Nanobody variants against the ferric uptake regulation protein

Target, the ferric uptake regulation protein from Alphaproteobacteria: MQADVLAVLQRRGAPMSAYEVLDQLRDGNPRLAPPTIYRALAALIESGSVHRLESLKAFVACRGERHRHVPIFSICEECGTVEEAVSRRITNELSRIAGQSGFAPVRHVIEVHGQCARCESKEAPA

Starting nanobody, numbered sequentially along the chain: EVQLVESGGGVVQPGGSLRLSCAASGFKISKYILYWYRQAAGIERELIASILGLGYIYYVDSVKGRFTISRDNSENTMYLQMNSLRAEDTGLYYCAAEDIFSEEPFEIDYWGQGTLVTVSS

All structures and binding outcomes described here were predicted by computer, and none was measured.

1. The first candidate put phenylalanine in place of the nanobody's Tyr56, tyrosine in place of Ile57 and phenylalanine in place of Ile108. In CDR2, Tyr56 had rested on target Pro15, Leu56, Gly80 and Val82, and Ile57 had made a backbone hydrogen bond with target Arg12. In CDR3, Ile108 had touched target Tyr19. The combination was expected to hurt binding severely. No reliable complex emerged. Larger rings at 57 and 108 may have crowded the interface, but the replacements could not be judged separately.

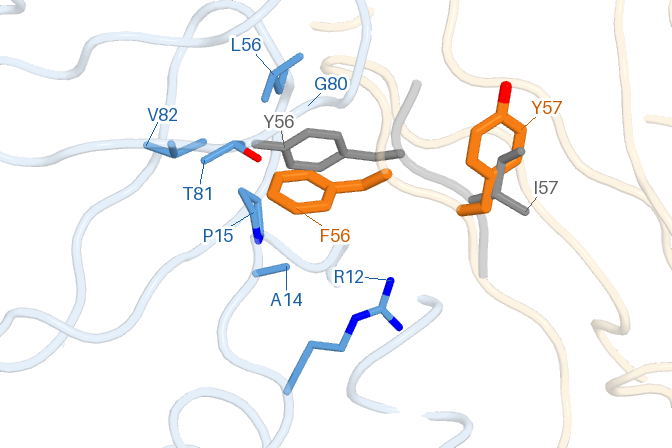
Phenylalanine in place of Tyr56 and tyrosine in place of Ile57, overlaid on the parent pose, with old side chains gray, new ones orange and target residues, including Arg12, Pro15 and Leu56, blue. Dashes in these pictures mark polar contacts in a single prediction; the discussion ignores those that don't recur across predictions.

2. Asparagine went in place of Ser50 in CDR2, and isoleucine in place of Phe101 in CDR3. Ser50 had hydrogen-bonded to target Glu20, whereas Phe101 had only grazed target Glu54. These replacements were expected to hurt. The nanobody's placement became uncertain, perhaps because the longer amide could not reproduce the geometry of serine's hydrogen bond.

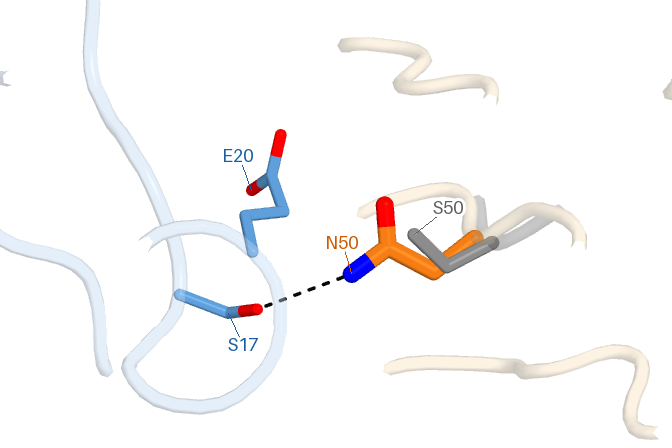
Asparagine in place of Ser50, beside target Ser17 and Glu20.

3. This candidate carried isoleucine in place of Tyr58, tryptophan in place of Pro105 and valine in place of Phe106. Tyr58 of CDR2 had lain along a target helix, touching Glu20 and hydrogen-bonding to Asp23 and Gln24. In CDR3, Pro105 had met target Tyr38, and Phe106 had nestled among target Ala18, Tyr19, Leu22, Pro34, Ile37 and Tyr38. Together the changes were expected to hurt greatly. No dependable binding mode was found, plausibly because short aliphatic side chains offered neither tyrosine's hydroxyl nor phenylalanine's reach.

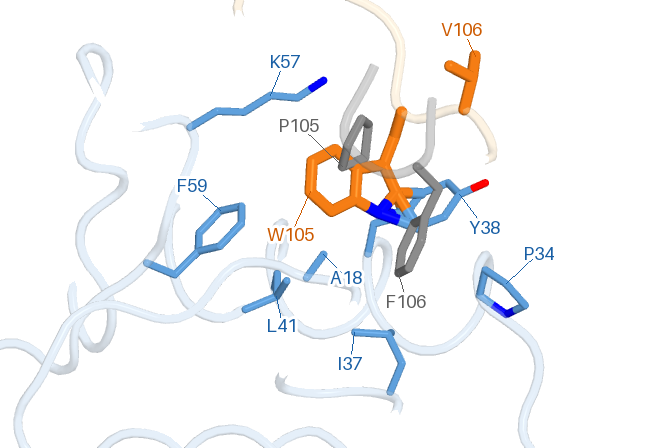
Valine in place of Phe106 and tryptophan in place of Pro105, with target Pro34, Ile37, Tyr38 and Phe59.

4. Asparagine in place of Ser50 was combined with leucine in place of both Ile100 and Ser102. Ser50 had bonded to target Glu20. In CDR3, Ile100 had leaned on target Leu56, while Ser102 had hydrogen-bonded to target Lys57 and made a backbone bond with target Arg52. The set was expected to hurt badly. Its contacts could not be assigned, although leucine at 102 would have brought bulk and no hydrogen-bonding side chain to a polar site.

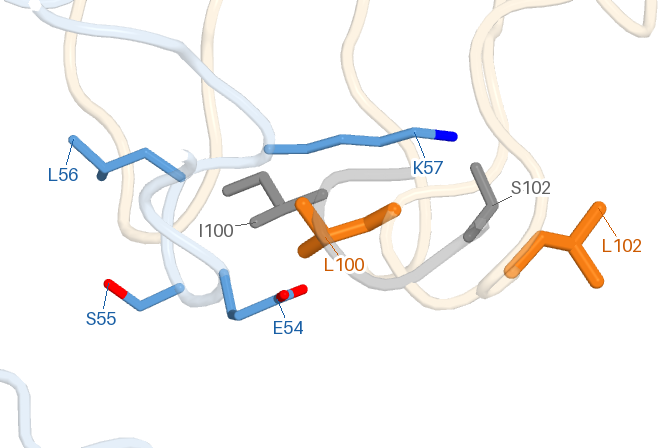
Leucine in place of Ile100 and Ser102, near target Glu54, Leu56 and Lys57.

5. Valine stood in place of Gly55 in CDR2, and arginine in place of Ile100. Gly55 had brushed target Glu78 and Cys79, and Ile100 had contacted target Leu56. The pair was expected to hurt, leaving the starting nanobody as the parent sequence. No trustworthy arrangement was obtained. Arginine may have given up a hydrophobic contact while bringing positive charge near target Lys57.

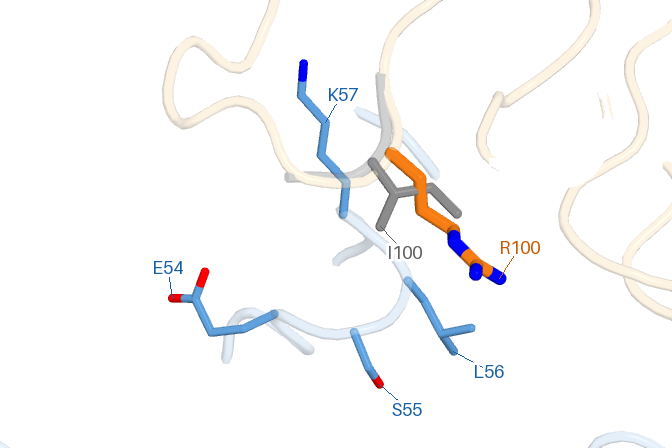
Arginine in place of Ile100, with target Ser55, Leu56 and Lys57.

6. The sole replacement was leucine in place of Pro105, whose ring had rested against target Tyr38. It was expected to help, and it entered the parent sequence. Leu105 kept the Tyr38 contact and also reached Phe59 on a target strand. The longer nonpolar side chain probably covered more of this aromatic surface than proline could.

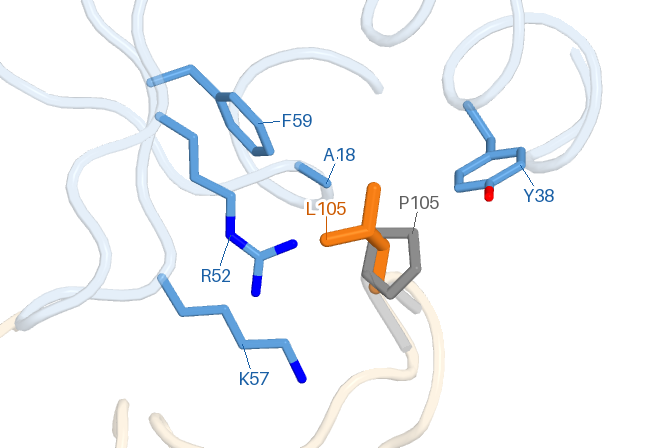
Leucine in place of Pro105, with target Ala18, Tyr38 and Phe59.

7. Phenylalanine was set in place of both Ile33 and Tyr58. Ile33 of CDR1 had touched target Lys57, and Tyr58 had hydrogen-bonded to target Asp23 and Gln24. This pairing was expected to hurt substantially, and it gave no convincing complex. The ring at 58 survived without its hydroxyl, so lost hydrogen bonds were a likely cause, although crowding at 33 could also have contributed.

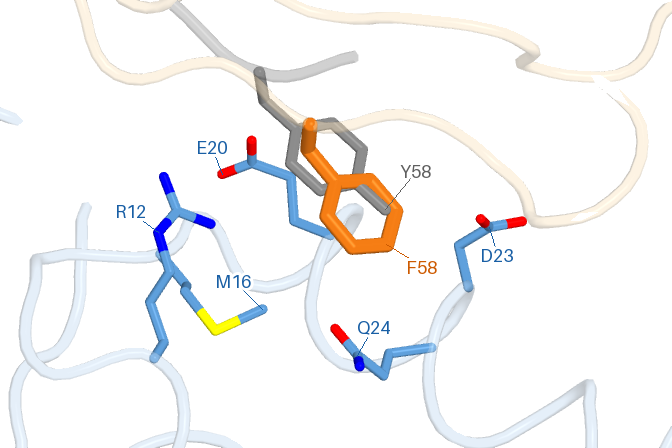
Phenylalanine in place of Tyr58, beside target Glu20, Asp23 and Gln24.

8. Valine in place of Gly55 was paired with arginine in place of Glu107 in CDR3. In the parent, Gly55 had skimmed target Glu77, and Glu107 had formed a backbone hydrogen bond with target Tyr19. The replacements were expected to help, and both were retained. Arg107 preserved the backbone bond, while Val55 lay lightly against the target from Glu77 to Gly80. Nanobody Tyr56 gained a hydrogen bond to the backbone of target Gly80 but left Ile75 and Cys76, and framework Leu47 lost contact with target Glu20. Valine may have repositioned its neighbor, or the charge reversal may have suited the acidic target helix bearing Glu20 and Asp23. Neither effect was isolated.

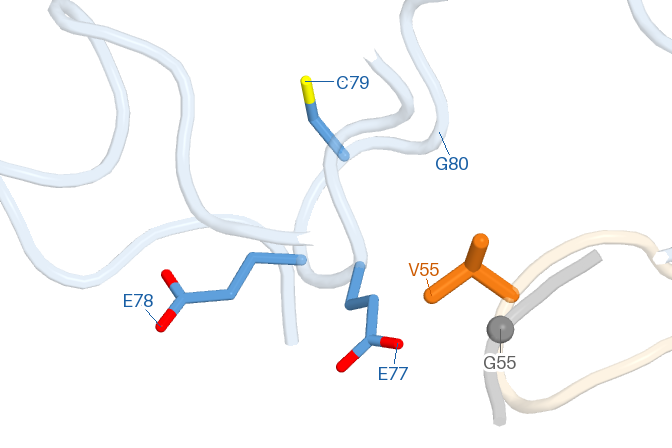
Valine in place of Gly55, with target Glu77, Glu78, Cys79 and Gly80.

9. CDR3 received phenylalanine in place of Glu98, valine in place of Ile100 and leucine in place of Phe106. Glu98 had touched target Tyr19 and formed a salt bridge with target Lys57. Ile100 had met target Leu56, and Phe106 had occupied the hydrophobic pocket around target Leu22 and Ile37. The changes were expected to hurt considerably. The bound geometry was unresolved, but removing a charge pair while shrinking two nonpolar side chains offered a reasonable explanation.

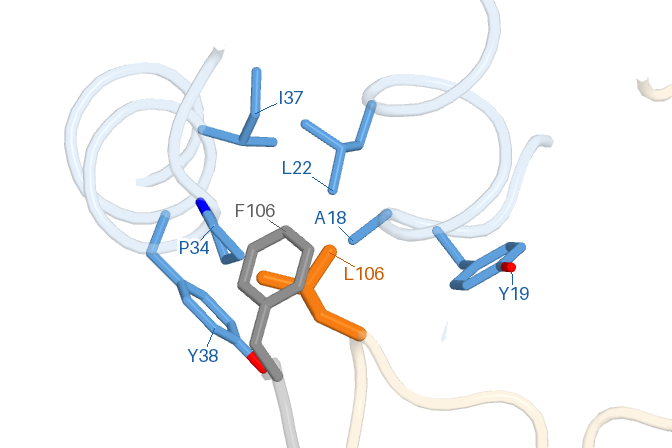
Leucine in place of Phe106, among target Tyr19, Leu22, Pro34 and Ile37.

10. Isoleucine was introduced in place of Leu52, a CDR2 residue that had lain against target Leu56. Expected to help, this replacement joined the parent sequence. Ile52 held on to Leu56 and added target Ser17, while nanobody Leu105 gained contact with target Ala18. Since the two isomers have the same size, the benefit probably came from shape, with the branch moved nearer the backbone.

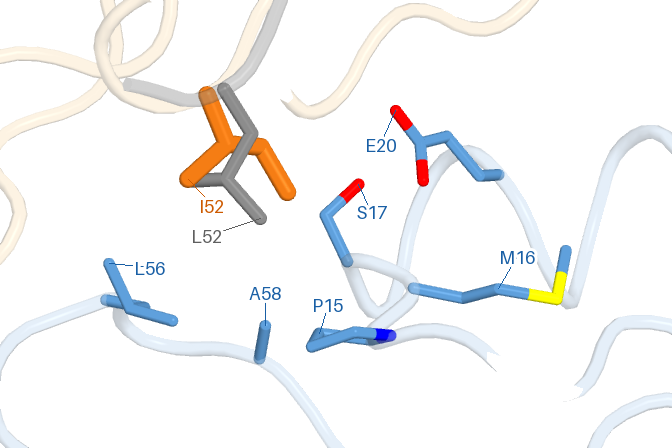
Isoleucine in place of Leu52, with target Met16, Ser17 and Leu56.

11. The next candidate had phenylalanine in place of Ile52, aspartate in place of Glu98 and tryptophan in place of Phe106. The parent residues had engaged, respectively, target Ser17 and Leu56, target Tyr19 and Lys57, and the hydrophobic pocket. In combination, the replacements were expected to hurt markedly. The nanobody could not be placed reliably, even though each position kept its chemical class. The larger rings may have overfilled their sites, and aspartate may have been too short for the salt bridge.

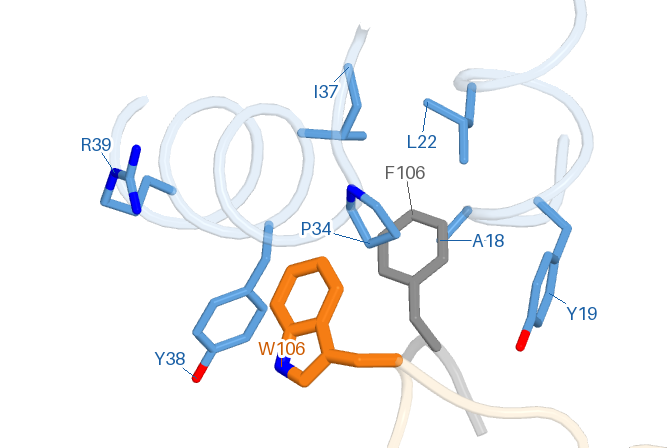
Tryptophan in place of Phe106, overlaid on the parent pose, with target Tyr19, Leu22, Ile37 and Tyr38.

12. Arginine in place of Ser50 accompanied leucine in place of Tyr58 and isoleucine in place of Leu105. Ser50 had bonded to target Glu20. Tyr58 had covered target Arg12, Met16 and Glu20 while bonding to Asp23 and Gln24, and Leu105 had touched target Ala18, Tyr38 and Phe59. The trio was expected to hurt severely. No credible interface resulted. Arginine may have been too large for serine's site despite its complementary charge, and leucine could not supply tyrosine's hydrogen bonds.

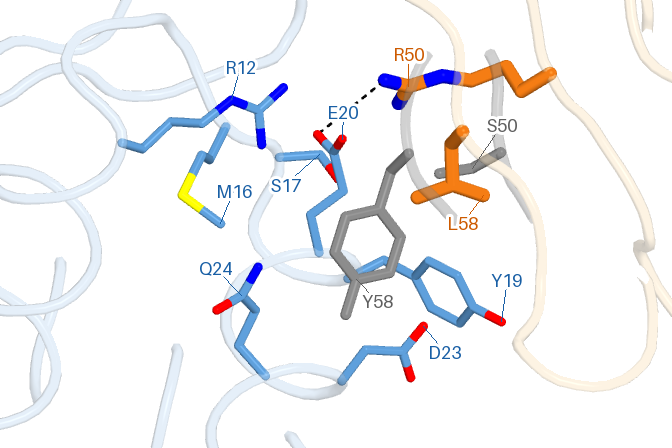
Leucine in place of Tyr58 and arginine in place of Ser50, near target Glu20, Asp23 and Gln24.

13. Aspartate was tried alone in place of Phe106, which had contacted target Ala18, Tyr19, Leu22, Pro34 and Ile37. It was expected to hurt greatly. Asp106 kept the backbone hydrogen bond with target Tyr19 and touched target Tyr38, but the ring's packing was gone. Nanobody Leu105 also lost target Ala18, and new contacts of Leu47 with target Glu20 and Ile100 with target Ser55 did not compensate. A small carboxylate presumably left the pocket underfilled and was costly to remove from water.

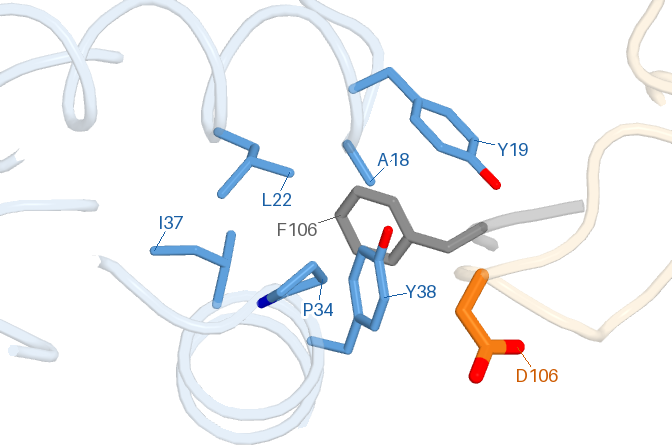
Aspartate in place of Phe106, among target Tyr19, Leu22, Ile37 and Tyr38.

14. Another candidate combined asparagine in place of Tyr58, proline in place of Ile100 and leucine in place of Phe106. Tyr58 had bonded to target Asp23 and Gln24, Ile100 had rested on target Leu56 and Lys57, and Phe106 had filled the pocket. These changes were expected to hurt badly. The model settled on no firm arrangement. Loss of both aromatic rings was a plausible cause, and proline may also have distorted CDR3.

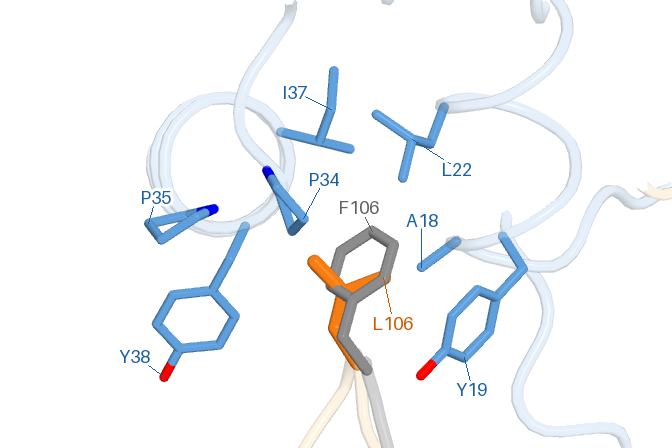
Leucine in place of Phe106, with target Ala18, Leu22, Pro34 and Ile37.

15. Asparagine went in place of Lys31, threonine in place of Ile57 and arginine in place of Phe101. Lys31 of CDR1 had made no lasting contact, Ile57 had formed a backbone hydrogen bond with target Arg12, and Phe101 had grazed target Glu54 and Ser55. The combination was expected to help, and all three were kept. Thr57 maintained the backbone bond, neither Asn31 nor Arg101 engaged the target steadily, and nanobody Ile52 gained target Met16. The contacts did not clearly explain the result.

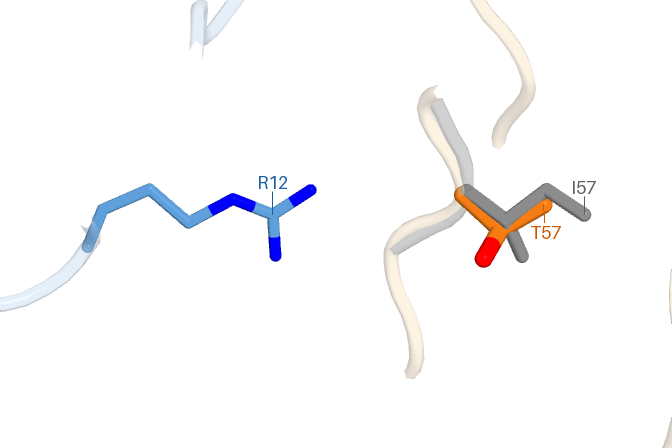
Threonine in place of Ile57, beside target Arg12.

Candidate 15 ranked best overall and was predicted to bind far better than the starting nanobody. It carried Asn31, Ile52, Val55, Thr57, Arg101, Leu105 and Arg107, and its interface was modelled with confidence.

Its sequence: EVQLVESGGGVVQPGGSLRLSCAASGFKISNYILYWYRQAAGIERELIASIIGLVYTYYVDSVKGRFTISRDNSENTMYLQMNSLRAEDTGLYYCAAEDIRSEELFRIDYWGQGTLVTVSS

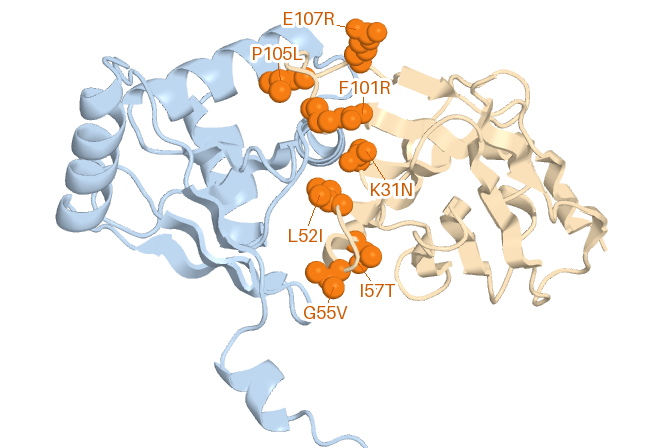
The whole final complex, with the target pale blue, the nanobody pale orange and side chains that differ from the start as orange spheres.

The predictions favored a binder with a hydrophobic anchor in CDR3: phenylalanine at 106 in the pocket lined by target Ala18, Tyr19, Leu22, Pro34, Ile37 and Tyr38, and leucine at 105 spanning target Tyr38 and Phe59. In CDR2 they favored isoleucine at 52, against target Met16, Ser17 and Leu56. Single replacements supported each of these preferences.

Evidence for the surrounding positions came only from combined replacements. It favored a small hydrogen-bond donor, serine, at 50 for target Glu20, tyrosine at 58 for target Asp23 and Gln24, and glutamate at 98 with serine at 102 for target Lys57. Nanobody Tyr56 and Ile100 completed the packing around target Leu56. Positions 31, 55, 57, 101 and 107, where contacts were absent, light or made through the backbone, accepted some change. The predictions argued most directly against a small charged residue at 106, and more tentatively against resizing its ring, removing the hydroxyl at 58, enlarging position 50 or disturbing the salt bridge at 98.